The target was a PemK/MazF family toxin of a type II toxin-antitoxin system from Glycomyces: MTPTRGDIVRRGDTGGYGIVVTNDMLHQVSEVVILCTVVRSTSMADSFPHAIEIAAADQNLYAIPVSVHTAPASAITEIIGQAEEHQLRDIVRMLHAATSP

The starting binder was a nanobody: EVQLVESGGGLVQPGGSLRLSCAASGSISDFIFQAWYRQAPGKGRELVAGINDDGGTYYADSVKGRFTISRDNAKNTLYLQMNSLRPEDTAVYYCAFPVEGFGPGLLSYYWGQGTLVTVSS

Co-folded model of the target and the binder:
Amino acid sequence: MTPTRGDIVRRGDTGGYGIVVTNDMLHQVSEVVILCTVVRSTSMADSFPHAIEIAAADQNLYAIPVSVHTAPASAITEIIGQAEEHQLRDIVRMLHAATSP
Amino acid sequence: EVQLVESGGGLVQPGGSLRLSCAASGSISDFIFQAWYRQAPGKGRELVAGINDDGGTYYADSVKGRFTISRDNAKNTLYLQMNSLRPEDTAVYYCAFPVEGFGPGLLSYYWGQGTLVTVSS
């Protein structure tokens, strides 16, 4: 399957959740995506600043903007929803704030 | 804390079959994913098969069509049915259960001790 920015996904190789934050132009020229980590537990979400609550596949999940990682695009085996544009902006805004001098 | 114990490894001829078991000391239904990894001598550890809490499965290309992952939540046991075994399947097989934690991708892993599978004439 071809991932798209904003897709809420599961990795088949870890079972973990994520949100695709890289754009489709990057996906056309590379075999990787960057994922914002998504967690299920509120205690894990509470360990990080500015966790963003999301809903997908009848679950309440939490995006963790300060936790981003590269994954092979082939590791994405399931799309369970789509983040709203304001949620994507909040993720990028928080990561920018956390990495600014 | 969860302990994982693999069993079912052994010596088998090419084309043979083995069934691996991974017994967990706690409920496996609490985990989002259960997986089998293997490590051949002098090689890195590689994912072989995984199953997530909604029943979705993942297989490495090298084992698709030959291996089947399954679980029995009532017995807290993960299985790997290995058919049509080849010499390149020779490895120590480990079960692994990721949990949310402070590792990469906010995952940490419980690992078993491993069970040796040798495929040789």

At the site, target Arg10 and Arg40 offered positive charge beside a loop running from Gly12 to Thr14. Target Val39, Met44, Phe48 and Ile64 formed a hydrophobic patch, met by the binder's CDR3 loop. Residues are numbered sequentially along each chain, not by an antibody scheme.

All structures and outcomes here came from prediction, not measurement. Each candidate was compared with the parent sequence, the best design up to that point.

## Candidate 1

Leucine went in place of Ile32 in CDR1, and glutamate in place of Asp54 in CDR2. Ile32 had touched target Arg40 and hydrogen-bonded through its backbone to Arg10. Asp54 had formed a salt bridge with target Arg10, close to the like-charged Glu78.

The candidate outperformed the parent in silico, and both swaps were carried forward. Leu32 kept the old contacts and added target Gly15. Glu54 only grazed the target, while binder Asn52 gained a hydrogen bond to target Glu78. Better packing or eased repulsion may have helped, but neither swap was tested alone.

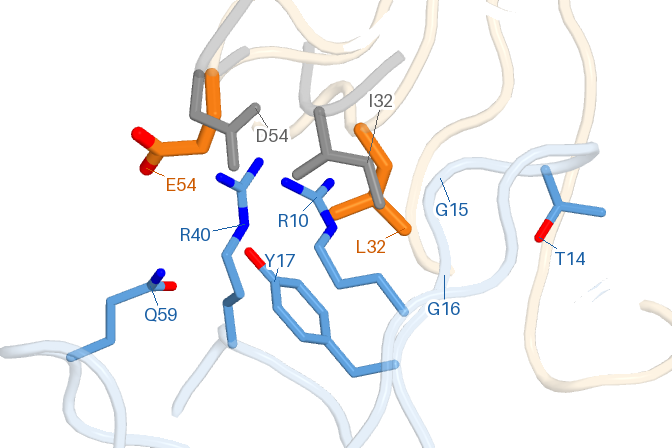
Leu32 and Glu54 near target Arg10, Gly15 and Arg40, with old side chains gray, new ones orange and target residues blue. In every panel, a dashed line is a polar contact in that particular model; the text follows the consensus of the predictions, so the two can differ.

## Candidate 2

Serine went in place of CDR3's Gly105, which had brushed target Thr37 and His69.

It underperformed badly in silico. Ser105 found no lasting contact, and binder Leu106 lost target Thr37 as the loop's contacts rearranged. The loop may have needed a backbone shape that glycine adopts most easily.

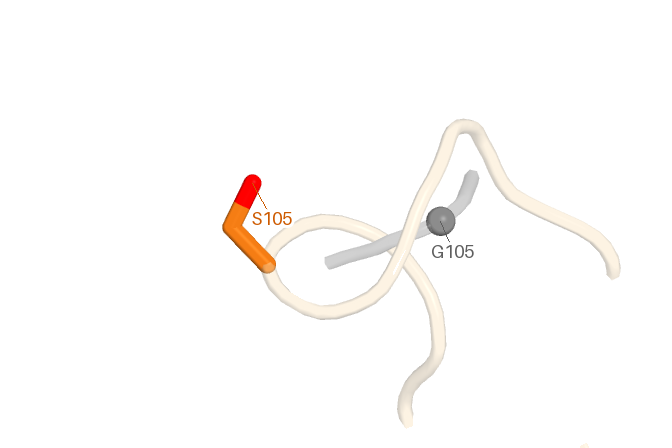
Serine in place of Gly105, with the old binder laid onto the new pose.

## Candidate 3

This candidate had glycine in place of Tyr58, which had rested against target Gly12 and Asp13, and asparagine in place of the lightly touching Gly105.

It fell far short in silico, with no reliable binding pose predicted. Losing the CDR2 ring or the CDR3 glycine could each have been responsible.

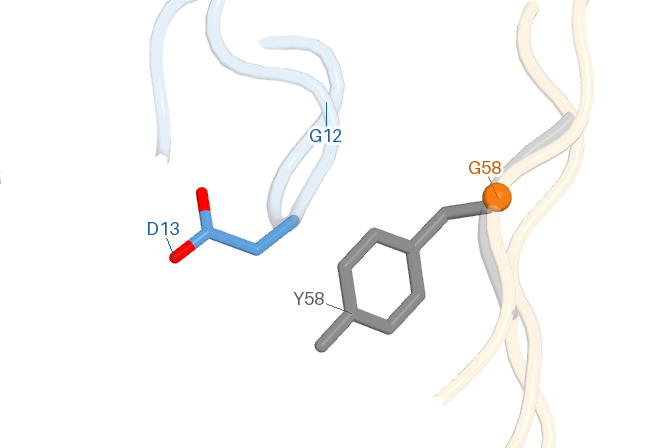
Glycine in place of Tyr58 near target Gly12 and Asp13, with the variant laid onto the parent's pose.

## Candidate 4

Threonine went in place of Leu106, which had nestled among target Thr37, Val39, Met44, Phe48, Ile64 and Ser67.

The result was a large underperformance in silico. Thr106 made no consistent contact, and binder Phe102 lost target Ser47. Threonine was probably too short and polar for this patch.

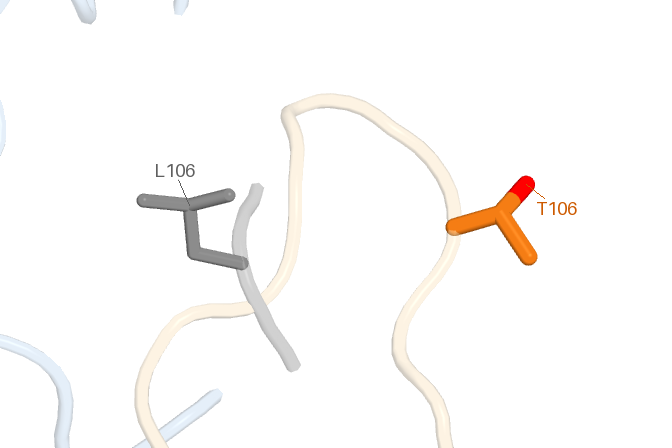
Threonine in place of Leu106, with the old binder laid onto the new pose.

## Candidate 5

Next came arginine in place of Leu106, on the same hydrophobic patch.

This candidate greatly underperformed in silico. Arg106 did not settle against the target, plausibly because burying a charge among nonpolar side chains is costly.

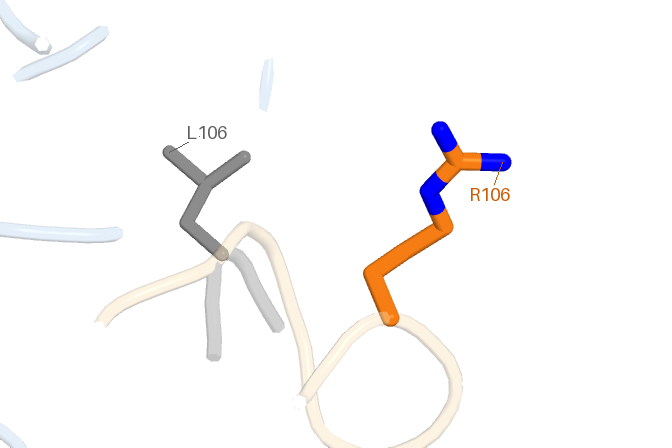
Arginine in place of Leu106, with the old binder laid onto the new pose.

## Candidate 6

Tyrosine went in place of Phe33, which had lain along target Gly12 to Gly15, and proline in place of Phe102, which had touched target Met44, Ser47 and Phe48.

The candidate roughly matched the parent in silico and was not kept. Tyr33 added a hydrogen bond to target Gly12's backbone, and Pro102's backbone bonded to target Thr37 and Ser67. Binder Leu106 lost target Thr37 and Phe48, however, so gains and losses may have cancelled.

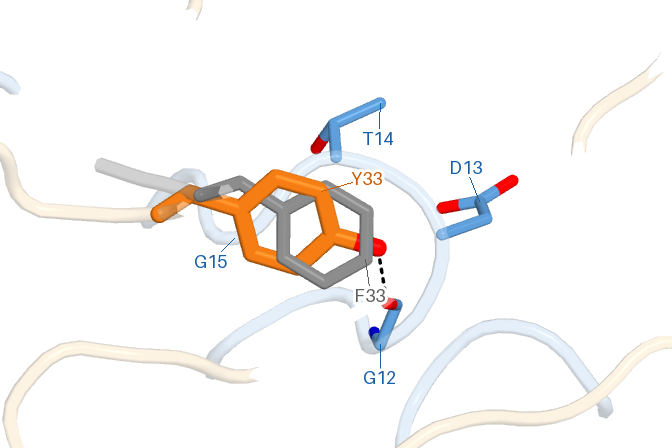
Tyrosine in place of Phe33 beside target Gly12 to Gly15.

## Candidate 7

The swaps were histidine in place of Leu32, which had contacted target Arg10, Gly15 and Arg40, and tryptophan in place of Asn52, which had contacted target Arg10 and Glu78.

In silico, the pair underperformed by a wide margin. Both new residues hydrogen-bonded to target Gly15's backbone, but the binder moved and its Asp53 lost the salt bridge to target Arg10. The added bulk may have displaced it.

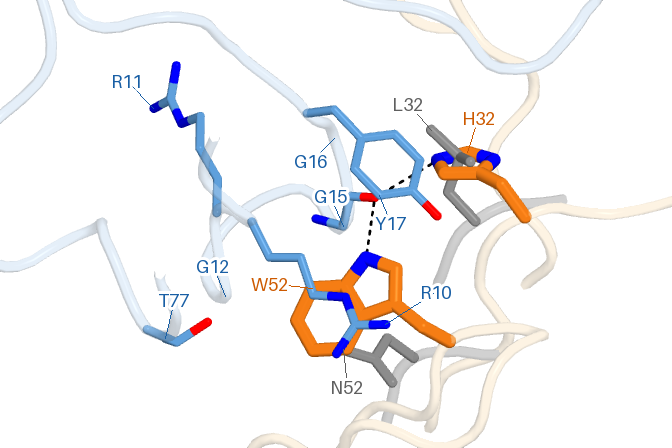
His32 and Trp52 near target Arg10, Gly15 and Tyr17.

## Candidate 8

Isoleucine went in place of Leu106, the residue seated among target Val39, Phe48 and Ile64.

Even this isomer underperformed heavily in silico. Ile106 held no stable contact. Isoleucine branches closer to the backbone than leucine, which suggested that shape mattered as well as hydrophobicity.

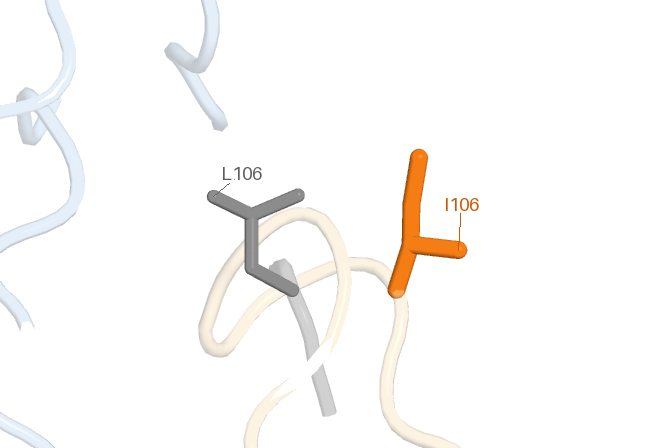
Isoleucine in place of Leu106, with the old binder laid onto the new pose.

## Candidate 9

Proline went in place of Leu32, whose backbone had bonded to target Arg10, and histidine in place of Tyr58, beside target Gly12 and Asp13.

The parent far outperformed this candidate in silico, and no trustworthy pose emerged. Proline restricts the backbone and lacks an amide hydrogen, so it may have distorted CDR1, though it was not tested alone.

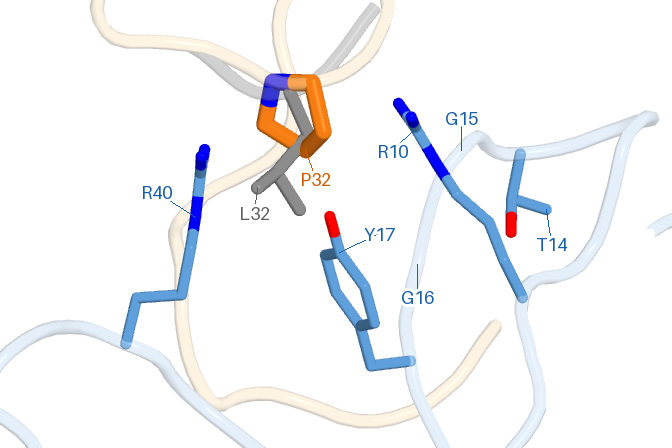
Proline in place of Leu32 near target Arg10, Gly15 and Arg40.

## Candidate 10

Tryptophan went in place of CDR3's Gly101, which had only skimmed target Met44.

A steep underperformance in silico followed. Trp101 also just skimmed that methionine, while binder Glu100 lost its hydrogen bond to target Ser41's backbone. The large ring probably disturbed the loop without adding useful packing.

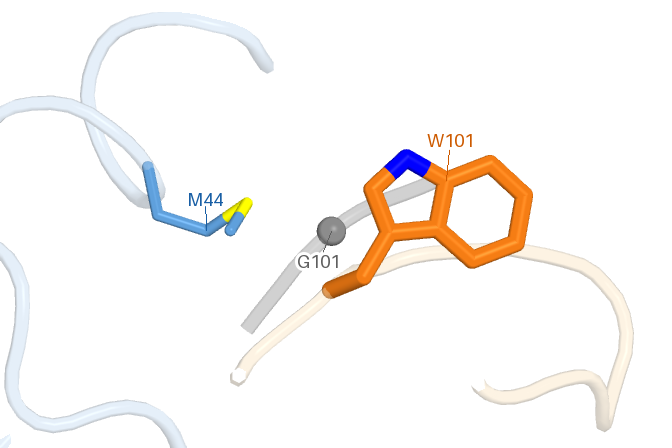
Tryptophan in place of Gly101 near target Met44.

## Candidate 11

This candidate carried phenylalanine in place of Leu106, the occupant of the target's hydrophobic patch.

It underperformed sharply in silico. Phe106 left the patch and merely brushed target Thr14, suggesting that a rigid ring could not fit where leucine had.

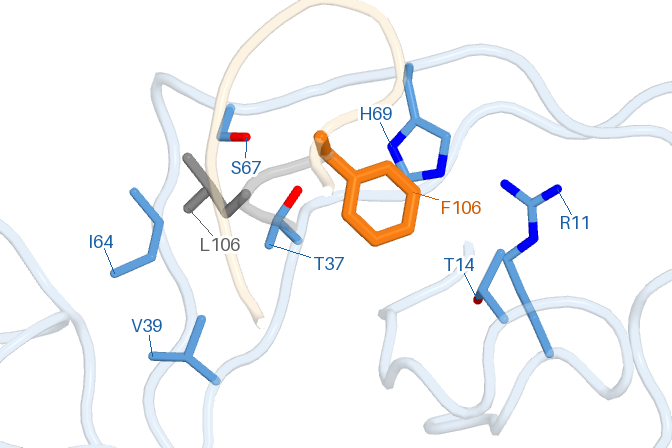
Phenylalanine in place of Leu106, with target Thr14, Thr37, Val39 and Ile64.

## Candidate 12

Methionine went in place of Phe33, and histidine in place of Tyr58. Both old rings had touched target Gly12 and Asp13, with Phe33 extending to Thr14 and Gly15.

This pair outperformed the parent in silico and was carried forward. Met33 lay along target Asp13 to Gly15, His58 kept tyrosine's contacts, and binder Leu32 traded target Arg40 for Tyr17. Slimmer side chains may have suited this loop, though neither earned the credit alone. His58's presence here also made proline the likelier problem in candidate 9.

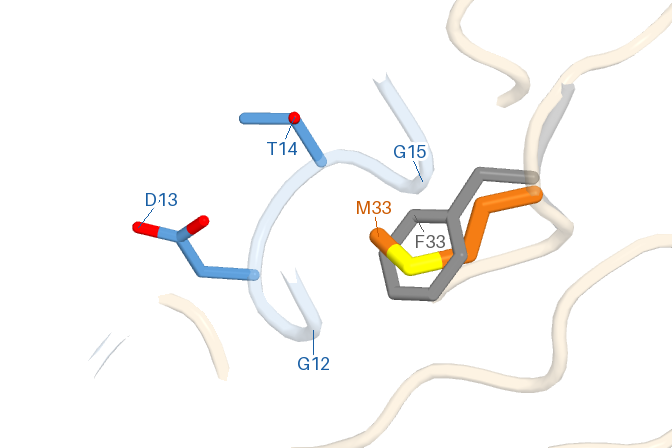
Methionine in place of Phe33 beside target Gly12 to Gly15.

## Candidate 13

Arginine went in place of CDR2's Gly56, which had made no regular contact with the target.

Performance in silico was essentially unchanged, so the parent stayed. Arg56 formed a salt bridge with target Glu78, but the cost of desolvating and ordering a long side chain may have offset it.

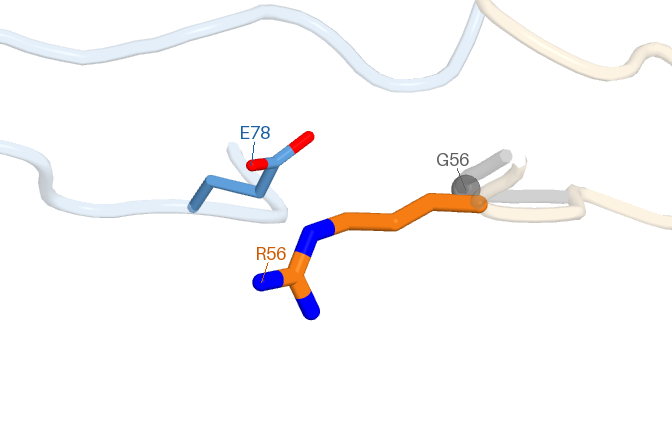
Arginine in place of Gly56 near target Glu78.

## Candidate 14

The swap was tyrosine in place of CDR3's Leu107, which had leaned on target Thr14.

The candidate underperformed severely in silico. Tyr107 still touched that threonine, but the binder repositioned, its Phe31 losing a backbone bond to target Arg40 and its Glu100 losing target Val39. The ring may have been too large for the original arrangement.

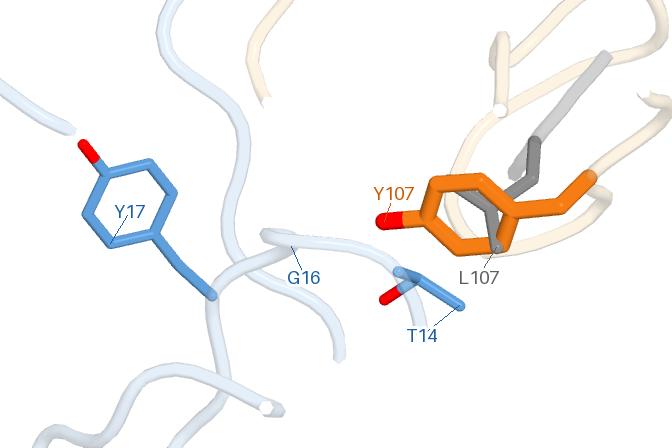
Tyrosine in place of Leu107 near target Thr14, Gly16 and Tyr17.

## Candidate 15

Alanine went in place of Glu100, which had touched target Val39 and hydrogen-bonded to the backbone of Arg40 and Ser41. Aspartate went in place of Leu106 on the hydrophobic patch.

Together they underperformed drastically in silico, leaving the pose uncertain. Losing Leu106 had been damaging enough by itself, so Glu100's contribution could not be judged.

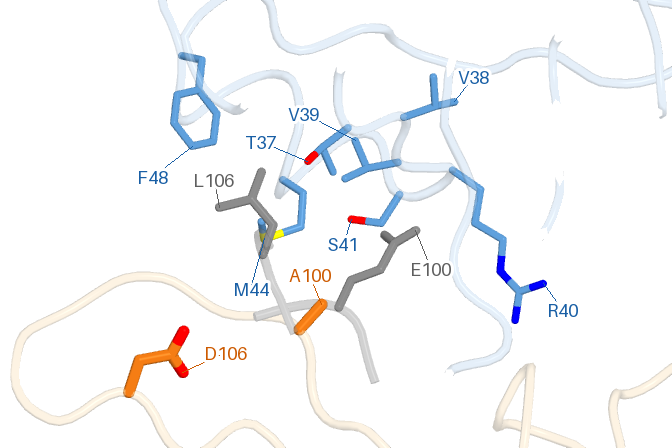
Ala100 and Asp106 near target Val39, Arg40, Ser41 and Phe48, with the variant laid onto the parent's pose.

## Candidate 16

Isoleucine went in place of Pro98, near the start of CDR3, which had scarcely reached target Thr14.

On its own, this swap outperformed the parent in silico and was kept. Ile98 sat firmly against target Thr14, probably because its longer nonpolar side chain closed a gap.

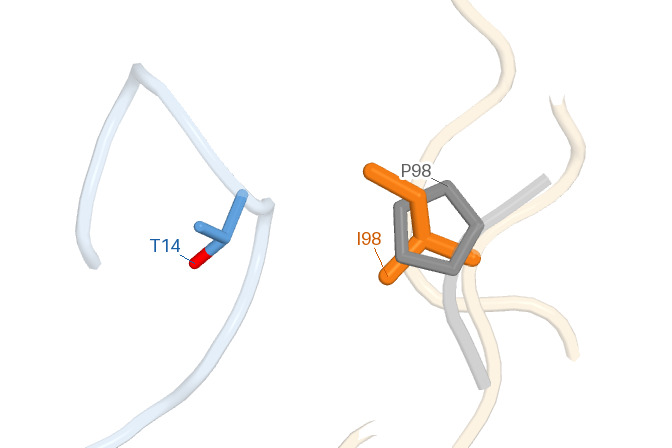
Isoleucine in place of Pro98 beside target Thr14.

## Candidate 17

Glycine went in place of Asn52, a partner of target Arg10 and Glu78, and proline in place of Leu106 on the hydrophobic patch.

In silico, the candidate underperformed by a long way. Gly52 lost its hold on the target, and Pro106 retained only target Thr37 and Met44. Either loss could have contributed.

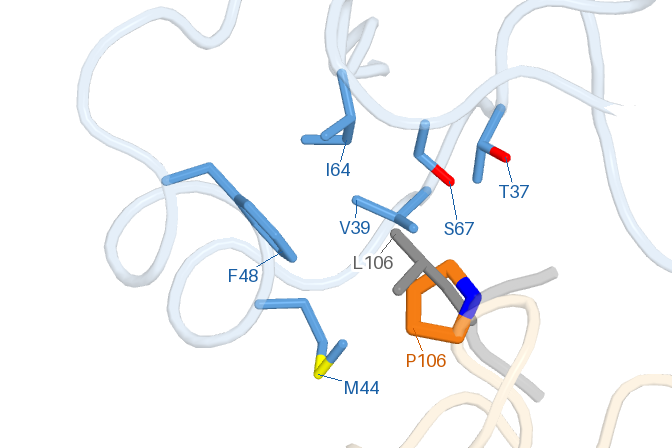
Proline in place of Leu106, with target Thr37, Val39, Met44, Phe48 and Ile64.

## Candidate 18

The swaps were glutamate in place of Gly105, which had grazed target Thr37 and His69, and arginine in place of Leu107, against target Thr14.

The pair greatly underperformed in silico. Glu105 found no partner, and Arg107 still touched target Thr14. The contacts did not explain the drop, although every candidate lacking Gly105 had fared poorly.

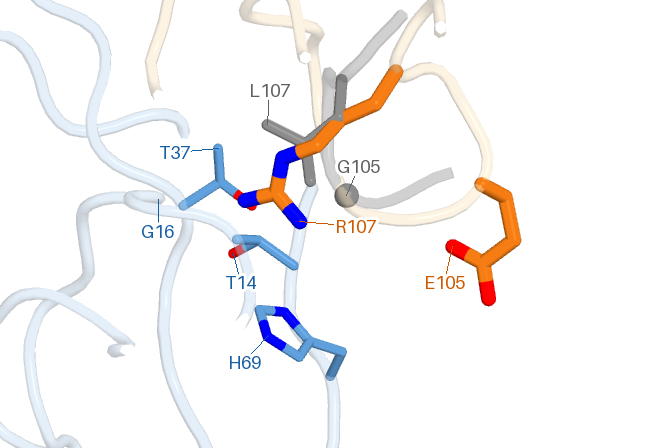
Glu105 and Arg107 near target Thr14, Thr37 and His69.

## What this target wants

Candidate 16 was the best design, far outperforming the start in silico with a confidently predicted interface. It carried Leu32, Met33, Glu54, His58 and Ile98.

Its sequence was: EVQLVESGGGLVQPGGSLRLSCAASGSISDFLMQAWYRQAPGKGRELVAGINDEGGTHYADSVKGRFTISRDNAKNTLYLQMNSLRPEDTAVYYCAFIVEGFGPGLLSYYWGQGTLVTVSS

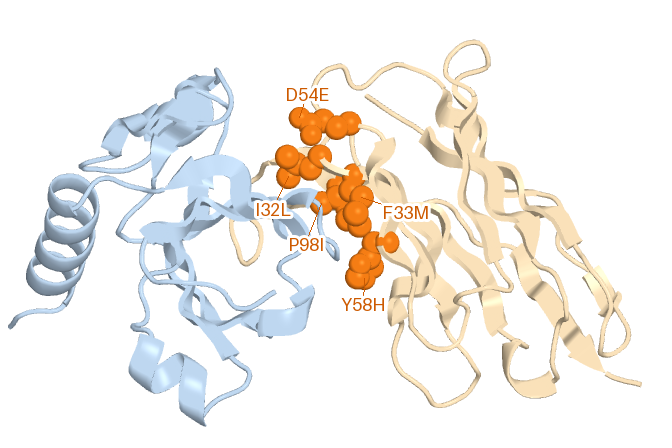
The whole final complex, with the target pale blue, the binder pale orange and side chains that differ from the start as orange spheres.

The predictions favored leucine at binder position 106 most clearly, seated among target Val39, Met44, Phe48 and Ile64 with binder Phe102 alongside. Polar, charged, aromatic and differently branched replacements all fared much worse. They also favored glycine at binder positions 101 and 105, and moderately sized nonpolar side chains, Ile98 and Leu107, against target Thr14.

Along target Gly12 to Tyr17, the favored binder combination was Leu32, Met33 and His58. Polar contacts completed the modelled interface: binder Asp53 paired with target Arg10 and Arg40, Glu54 with target Arg10, and Asn52 with target Glu78, while binder Glu100 bonded to the target backbone at Arg40 and Ser41. These persisted in the best design, though their individual worth was not isolated.

The predictions argued against bulky rings at binder positions 101, 106 and 107 and, less certainly, against proline at 32 or tryptophan at 52. An extra hydrogen bond or salt bridge did not by itself assure a better predicted interface.